# A helical minibinder against a Patescibacteria nucleotidyl transferase domain

A tryptophan on one of the target's helices is the landmark of this site, with a leucine one turn away and charged residues around them. The target is a polymerase nucleotidyl transferase domain-containing protein from the Patescibacteria group, and the binder is a 74-residue miniprotein. All structures and binding effects here come from computation, not experiment.

Target sequence: MGKIRTIKIIKKYAEKLKKEKFPFSSVYFFGSRVKGTNHKDSDIDVAVISSKFKNHFGKNSLKLWELRRDIDYRIEPHGFTEKDFANNADPFAYEIRKTGIKVA

Starting binder: SLVDRLFLYYMTKVKGNKELSDMVIKEFKKYEDSAVKFAKALLKEFKKLGEKELAKQAKIDLRLAKKEEAKANQ

Predicted structure:
């Protein structure tokens, strides 16, 4: 699956988040599908940056997983606060900001 | 928390399987505040569905969750 088709899927997911009133400041596409190292069964790695992850992390993560159901079951959502996503000492967040694509 | 980490772990393990992923979500909704109850529920459901390796892991995680609960109650 190409990057353009994957980005379309993630845009649909971001619109679902808006429709269900899950606030976010940004949504990033990252991982093997951005790098071109993916297989057809590879995850669609999505970072959702939202103040909702300041607390109730489990419940808010659950919501992200629930909302993928009618979009694409390959979506693997990862929640971040704005602060944690901006943290250069976090190699995971840094890699996403360096190599990922901001979709929303 | 341990229950949140278990939830995310199992979602990663079952994400490509609609039946399993829906079941893990359902059980976490019931037991989101208790790693012991969540792991116990997953063990039961994985056994019922014939998922031997996932059931083995859930048994290990149930033991871990009970140990962590005992420490917290000291």
């Amino acid at each position: 699956m190409g990057k353009i088709r994957t980005i379309k899927i993630i845009k649909k997911y971001a619109e679902k988040l808006k429709k269900e009133k899950f606030p976010f400041s940004s949504v990033y596409f990252f991982g093997s599908r951005v790098k071109g190292t993916n297989h057809k069964d590879s995850d669609i790695d999505v970072a959702v940056i939202s103040s909702k992850f300041k607390n109730h992390f489990g419940k808010n993560s659950l919501k992200l997983w629930e909302l993928r159901r009618d979009i694409d079951y390959r979506i693997e959502p990862h929640g971040f606060t704005e602060k944690d996503f901006a943290n250069n000492a976090d190699p995971f967040a840094y890699e996403i900001r360096k190599t990922g694509i901001k979709v929303a | 928390s341990l229950v949140d980490r278990l939830f995310l772990y199992y979602m990663t393990k079952v994400k490509g399987n609609k039946e399993l992923s829906d079941m893990v979500i359902k059980e976490f909704k019931k037991y989101e505040d208790s790693a012991v109850k969540f792991a116990k529920a997953l063990l039961k459901e994985f056994k019922k569905l014939g998922e031997k390796e996932l059931a083995k892991q859930a048994k290990i995680d149930l033991r871990l969750a009970k140990k962590e609960e005992a420490k917290a109650n000291q």

The binder's F7, M11, K15 and I25 surround that tryptophan, the target's W65. Each step mutates the current lead, the best design so far, and is compared with it.

## The start of helix 1

The first step is D4N. The binder's D4 rests against the target's G58 and hydrogen-bonds to its backbone. The modelled interface deteriorates, and no reliable pose emerges. Asparagine is nearly the same shape, so the charge may matter: a carboxylate is a good partner for an exposed backbone NH.

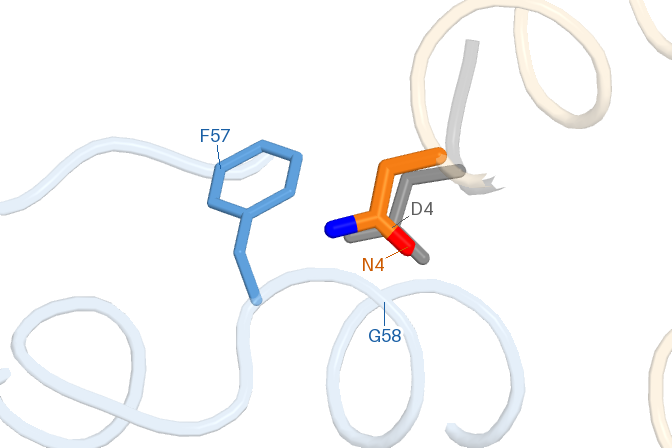
D4N near the target's F57 and G58, with the old side chain gray, the new one orange and target residues blue. These views use one predicted model apiece and draw its polar contacts as dashes; the text follows the consensus of the predictions, so the two can differ.

Next, D4E lengthens that acid, while E32K reverses the charge of a loop residue that grazes the target's K59. The pair is predicted to impair binding and leaves the placement uncertain. Glutamate could overshoot G58, or lysine could repel K59; the two cannot be separated.

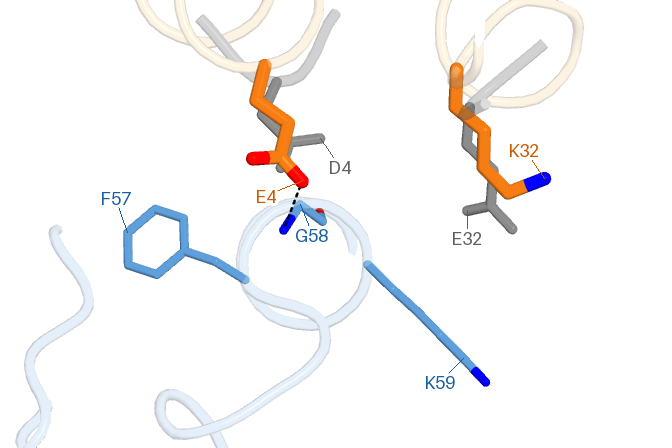
D4E and E32K, with the target's F57, G58 and K59.

## The loop and the polar rim

K15R alters a binder loop lysine that lies against the target's D43 and W65, forms salt bridges with D43 and E76, and hydrogen-bonds through its backbone to R68. Expected affinity is essentially unchanged. Arginine keeps the side-chain contacts but loses the backbone bond, and the binder's K29 settles against E66. The starting design stays the current lead.

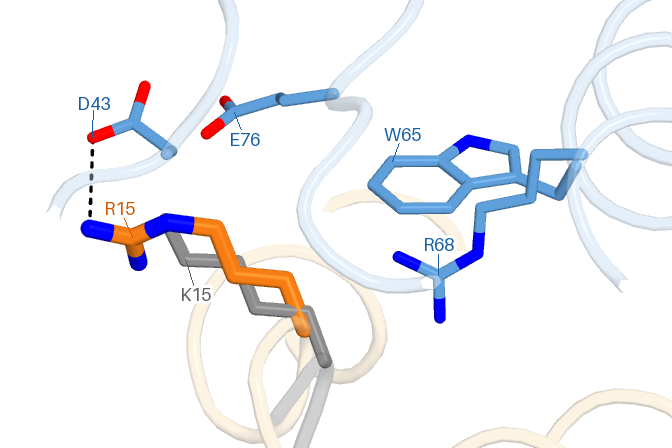
K15R among the target's D43, W65, R68 and E76.

On helix 2, K18R replaces a lysine lying against the target's Y73. The modelled interface holds steady, and the mutation is not kept. Arginine makes the same contact, probably because either long side chain can rest along the ring.

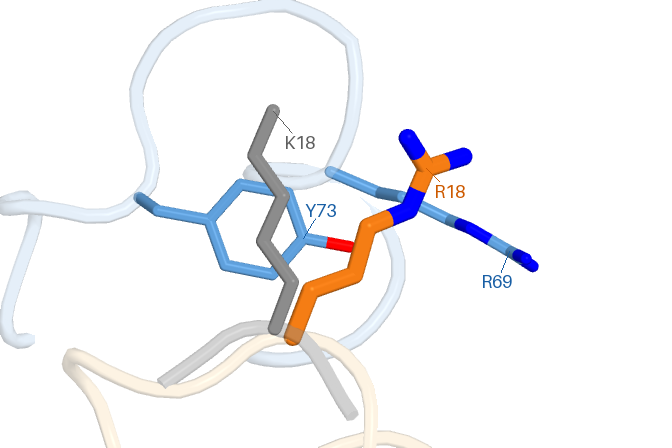
K18R beside the target's R69 and Y73.

## The hydrophobic face

L8Y changes the binder leucine that meets the target's F57. It is expected to reduce affinity, and the binder has no dependable pose. A rigid ring with a hydroxyl may be too long or too polar for this spot.

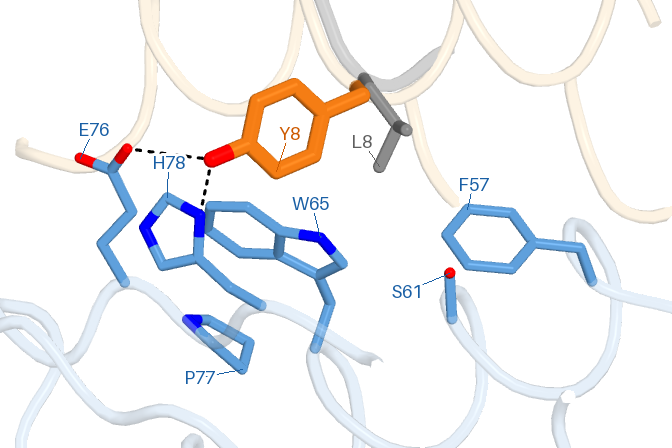
L8Y with the target's F57, S61, W65, E76, P77 and H78.

F7I and T12A come together. The binder's F7 covers the target's L62 and W65, while T12 only brushes E76. The modelled interface deteriorates, with no convincing docking. Losing a broad aromatic surface is a plausible cause, though T12A may contribute.

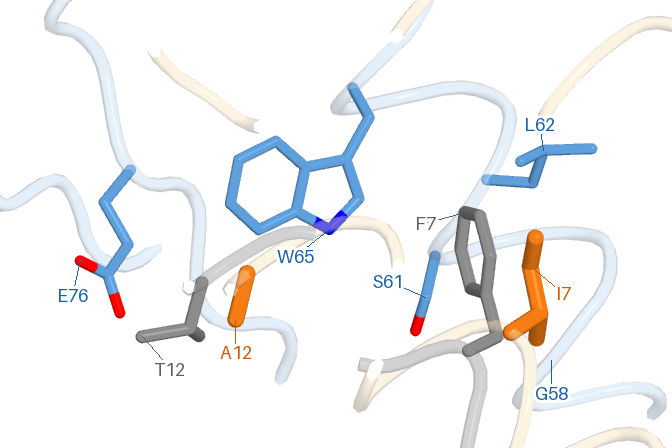
F7I and T12A facing the target's G58, S61, L62, W65 and E76.

The next step combines I25Q and K29R. The binder's I25 contacts the target's L62, W65 and E66, and K29 leans on L62 while forming a salt bridge with E66. Binding is predicted to suffer, and the pose becomes unreliable. Arginine preserves the charge, so I suspect the polar glutamine in a greasy patch, but neither mutation is tested alone.

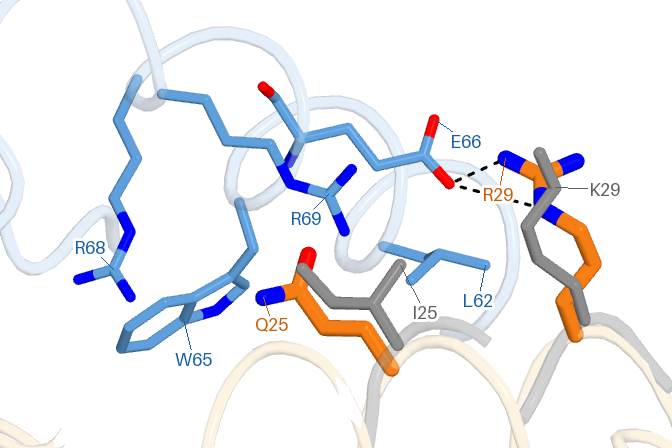
I25Q and K29R with the target's L62, W65, E66, R68 and R69.

## The loop beside D43

K15G removes the binder side chain that touches the target's D43 and W65 and pairs with D43 and E76. The modelled interface improves greatly, and this becomes the current lead. Both salt bridges vanish, the backbone bond to R68 survives, and the binder's S21 now reaches Y73.

Contacts alone hardly explain such a gain. Since lysine and arginine fare alike, perhaps either long side chain crowds the site, or glycine lets the loop turn more comfortably. Exposed salt bridges often yield little once the cost of shedding water is paid.

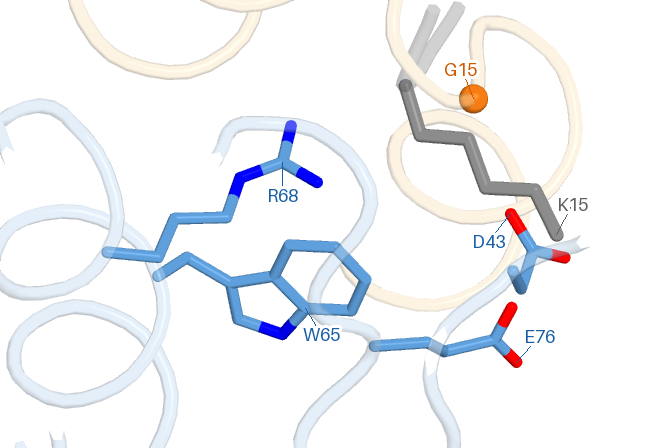
K15G with the target's D43, W65, R68 and E76.

## Around W65

I25L moves the branch point of the binder residue touching the target's L62, W65 and E66. Predicted binding stays about level, so the current lead stands. Leucine keeps L62 and W65 and trades E66 for R69, while the binder's F7 picks up S61. The two isomers seem to fill the space comparably.

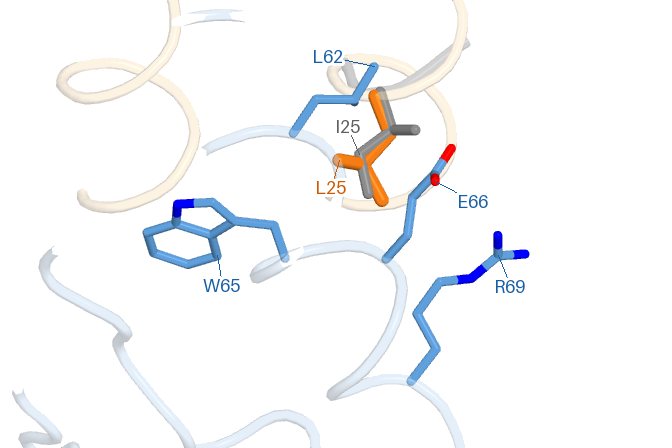
I25L against the target's L62, W65, E66 and R69.

T12S takes a methyl group from a binder residue in marginal contact with the target's W65 and E76. This is expected to reduce affinity and is set aside. Serine only skims E76, and although F7 gains S61, the binder's S21 loses Y73. Such small shifts offer no clear explanation.

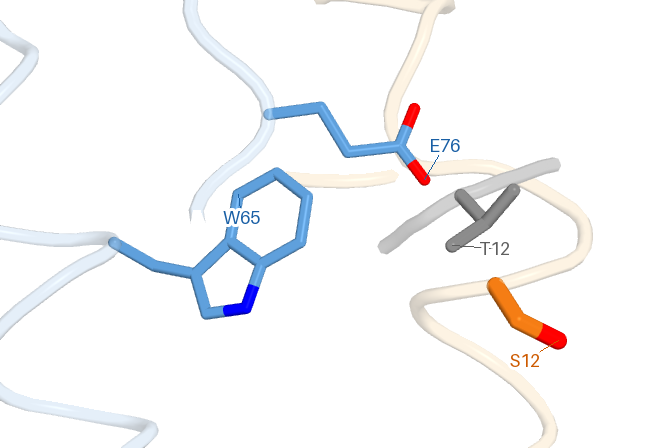
T12S near the target's W65 and E76.

M11W replaces the binder methionine nestled against the target's W65. The modelled interface deteriorates severely, leaving no trustworthy pose. A flexible methionine can mould itself to the target's ring, whereas a second indole probably does not fit.

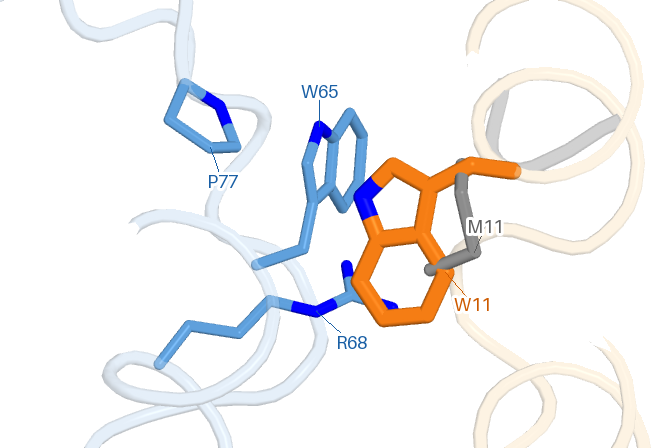
M11W laid onto the earlier design's pose, with the target's W65, R68 and P77.

## The edge near K59

E32M changes the binder glutamate that lies just within reach of the target's K59. It is predicted to improve binding and joins K15G in the current lead. Methionine makes fuller contact with K59, presumably along the lysine's hydrocarbon stem, which may be worth more than a loose attraction between charges.

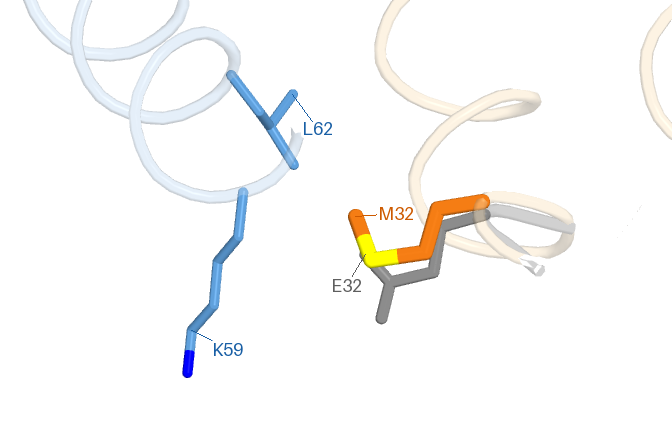
E32M beside the target's K59 and L62.

## Helix 2 and its neighbours

T12S and I25L now return together. In this lead the binder's T12 hydrogen-bonds to the target's E76, and I25 touches L62, W65 and E66. The modelled interface improves, and both mutations are carried forward. S12 keeps the hydrogen bond, L25 contacts L62 and W65, and F7 gains S61.

Neither mutation helped alone before E32M. They may cooperate, or the new background, with position 12 already bonded to E76, may suit them better.

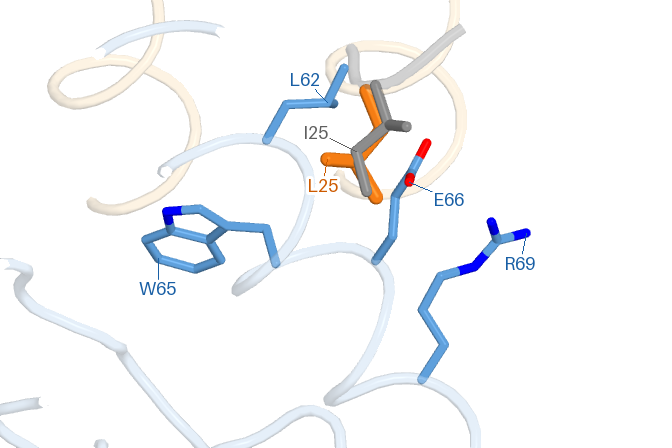
I25L, made together with T12S, facing the target's L62, W65, E66 and R69.

K18D and L25F alter the binder's contacts with the target's Y73 and with L62 and W65, respectively. Together they are expected to reduce affinity sharply, and no credible pose is found. Aspartate may be too short to lie along Y73, phenylalanine too bulky for its space, or both.

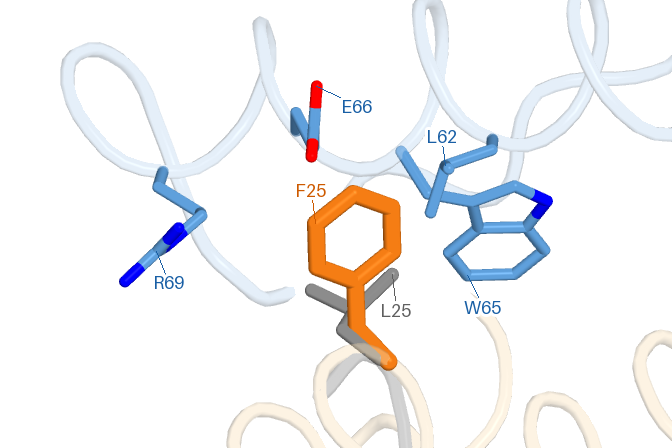
L25F, made together with K18D and laid onto the earlier design's pose, with the target's L62, W65, E66 and R69.

F28T shrinks the binder ring that spans the target's G58 and L62. Predicted binding is badly impaired. Threonine reaches only L62, and although K29 gains contact with E66, the hydrogen bonds from D4 to G58 and from S12 to E76 both disappear. The ring probably fills the space that glycine leaves open and helps seat helix 1.

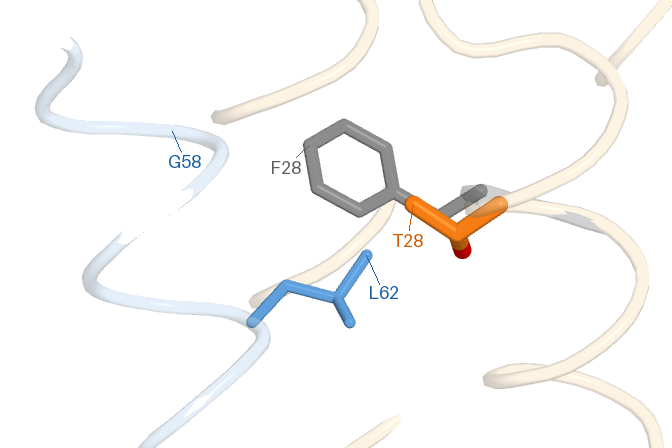
F28T over the target's G58 and L62.

Then come K18V and D22W. Both original binder residues touch the target's Y73, and D22 also hydrogen-bonds to it and forms a salt bridge with R69. The modelled interface deteriorates drastically, with no settled placement. Tryptophan cannot replace that salt bridge and valine has little reach, but their shares of the loss are unknown.

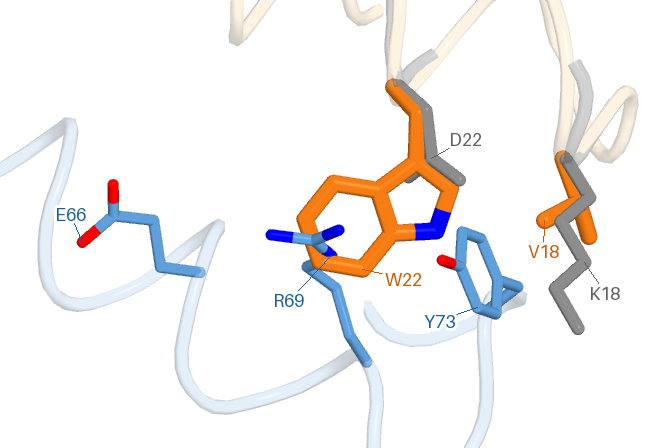
K18V and D22W laid onto the earlier design's pose, with the target's E66, R69 and Y73.

L25V shortens the binder residue bridging the target's L62 and W65. It is expected to reduce affinity. Valine holds L62 but loses W65, and the S12 bond to E76 goes too. Leucine and isoleucine both reach the tryptophan, so valine appears to be a carbon short.

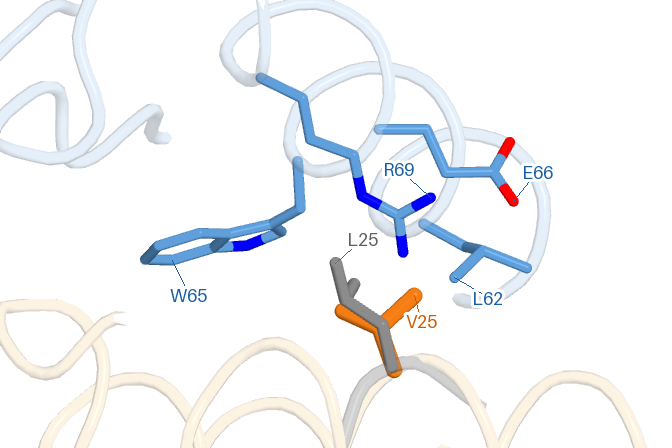
L25V with the target's L62, W65, E66 and R69.

F7L and D22E change the binder ring covering the target's S61, L62 and W65, and the acid engaging R69 and Y73. The pair is predicted to impair binding. E22 keeps all of aspartate's contacts, whereas L7 only grazes S61 and W65. The binder's L8 also loses F57, and K29 loses its salt bridge with E66. This points toward the missing ring, without isolating it.

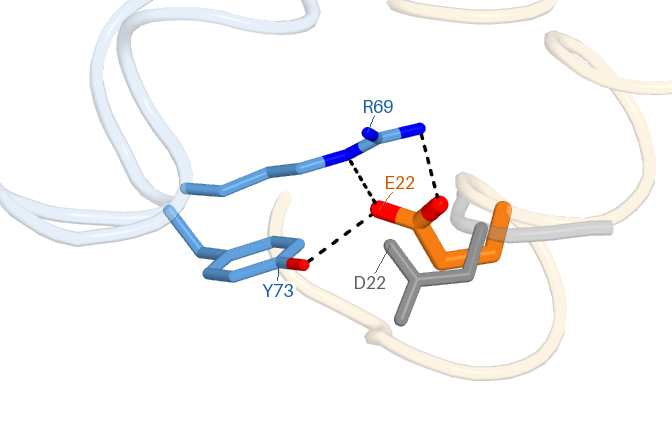
D22E, made together with F7L, beside the target's R69 and Y73.

## What the target wants

The best design carries T12S, K15G, I25L and E32M. Its modelled interface is confident and much improved over the start.

Final binder: SLVDRLFLYYMSKVGGNKELSDMVLKEFKKYMDSAVKFAKALLKEFKKLGEKELAKQAKIDLRLAKKEEAKANQ

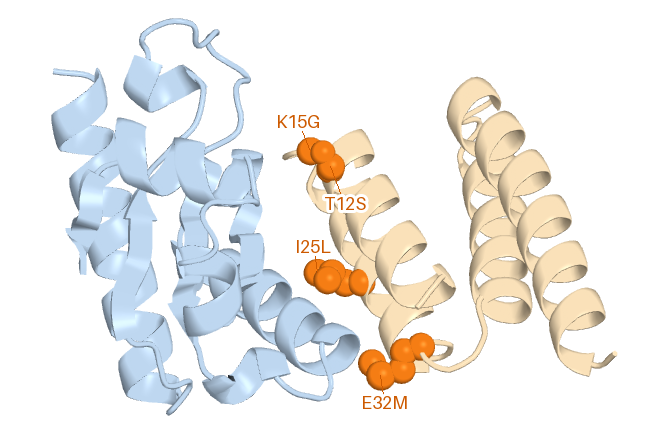
The whole final complex, with the target pale blue, the binder pale orange and side chains that differ from the start as orange spheres.

The predictions favor a closely fitted hydrophobic face over the target's F57, G58, L62 and W65. On the binder, that means phenylalanine at 28 and probably 7, leucine at 8, flexible methionine at 11, and leucine or isoleucine at 25. They also favor glycine at loop position 15 and methionine at 32, although neither ranks among the final model's main contacts.

Around this core, the models keep the binder's D4 on the backbone of G58, a small hydroxyl at 12 for E76, and S21 bonded to R68. They retain a long basic residue at 18 along Y73, an acid at 22 for R69 and Y73, and K29 for E66.

The changes to avoid are large rings at 8 or 11, undersized side chains at 25 or 28, and a neutral amide at 4. Salt bridges deserve no automatic protection, since the largest predicted gain comes from removing the lysine that made them at position 15.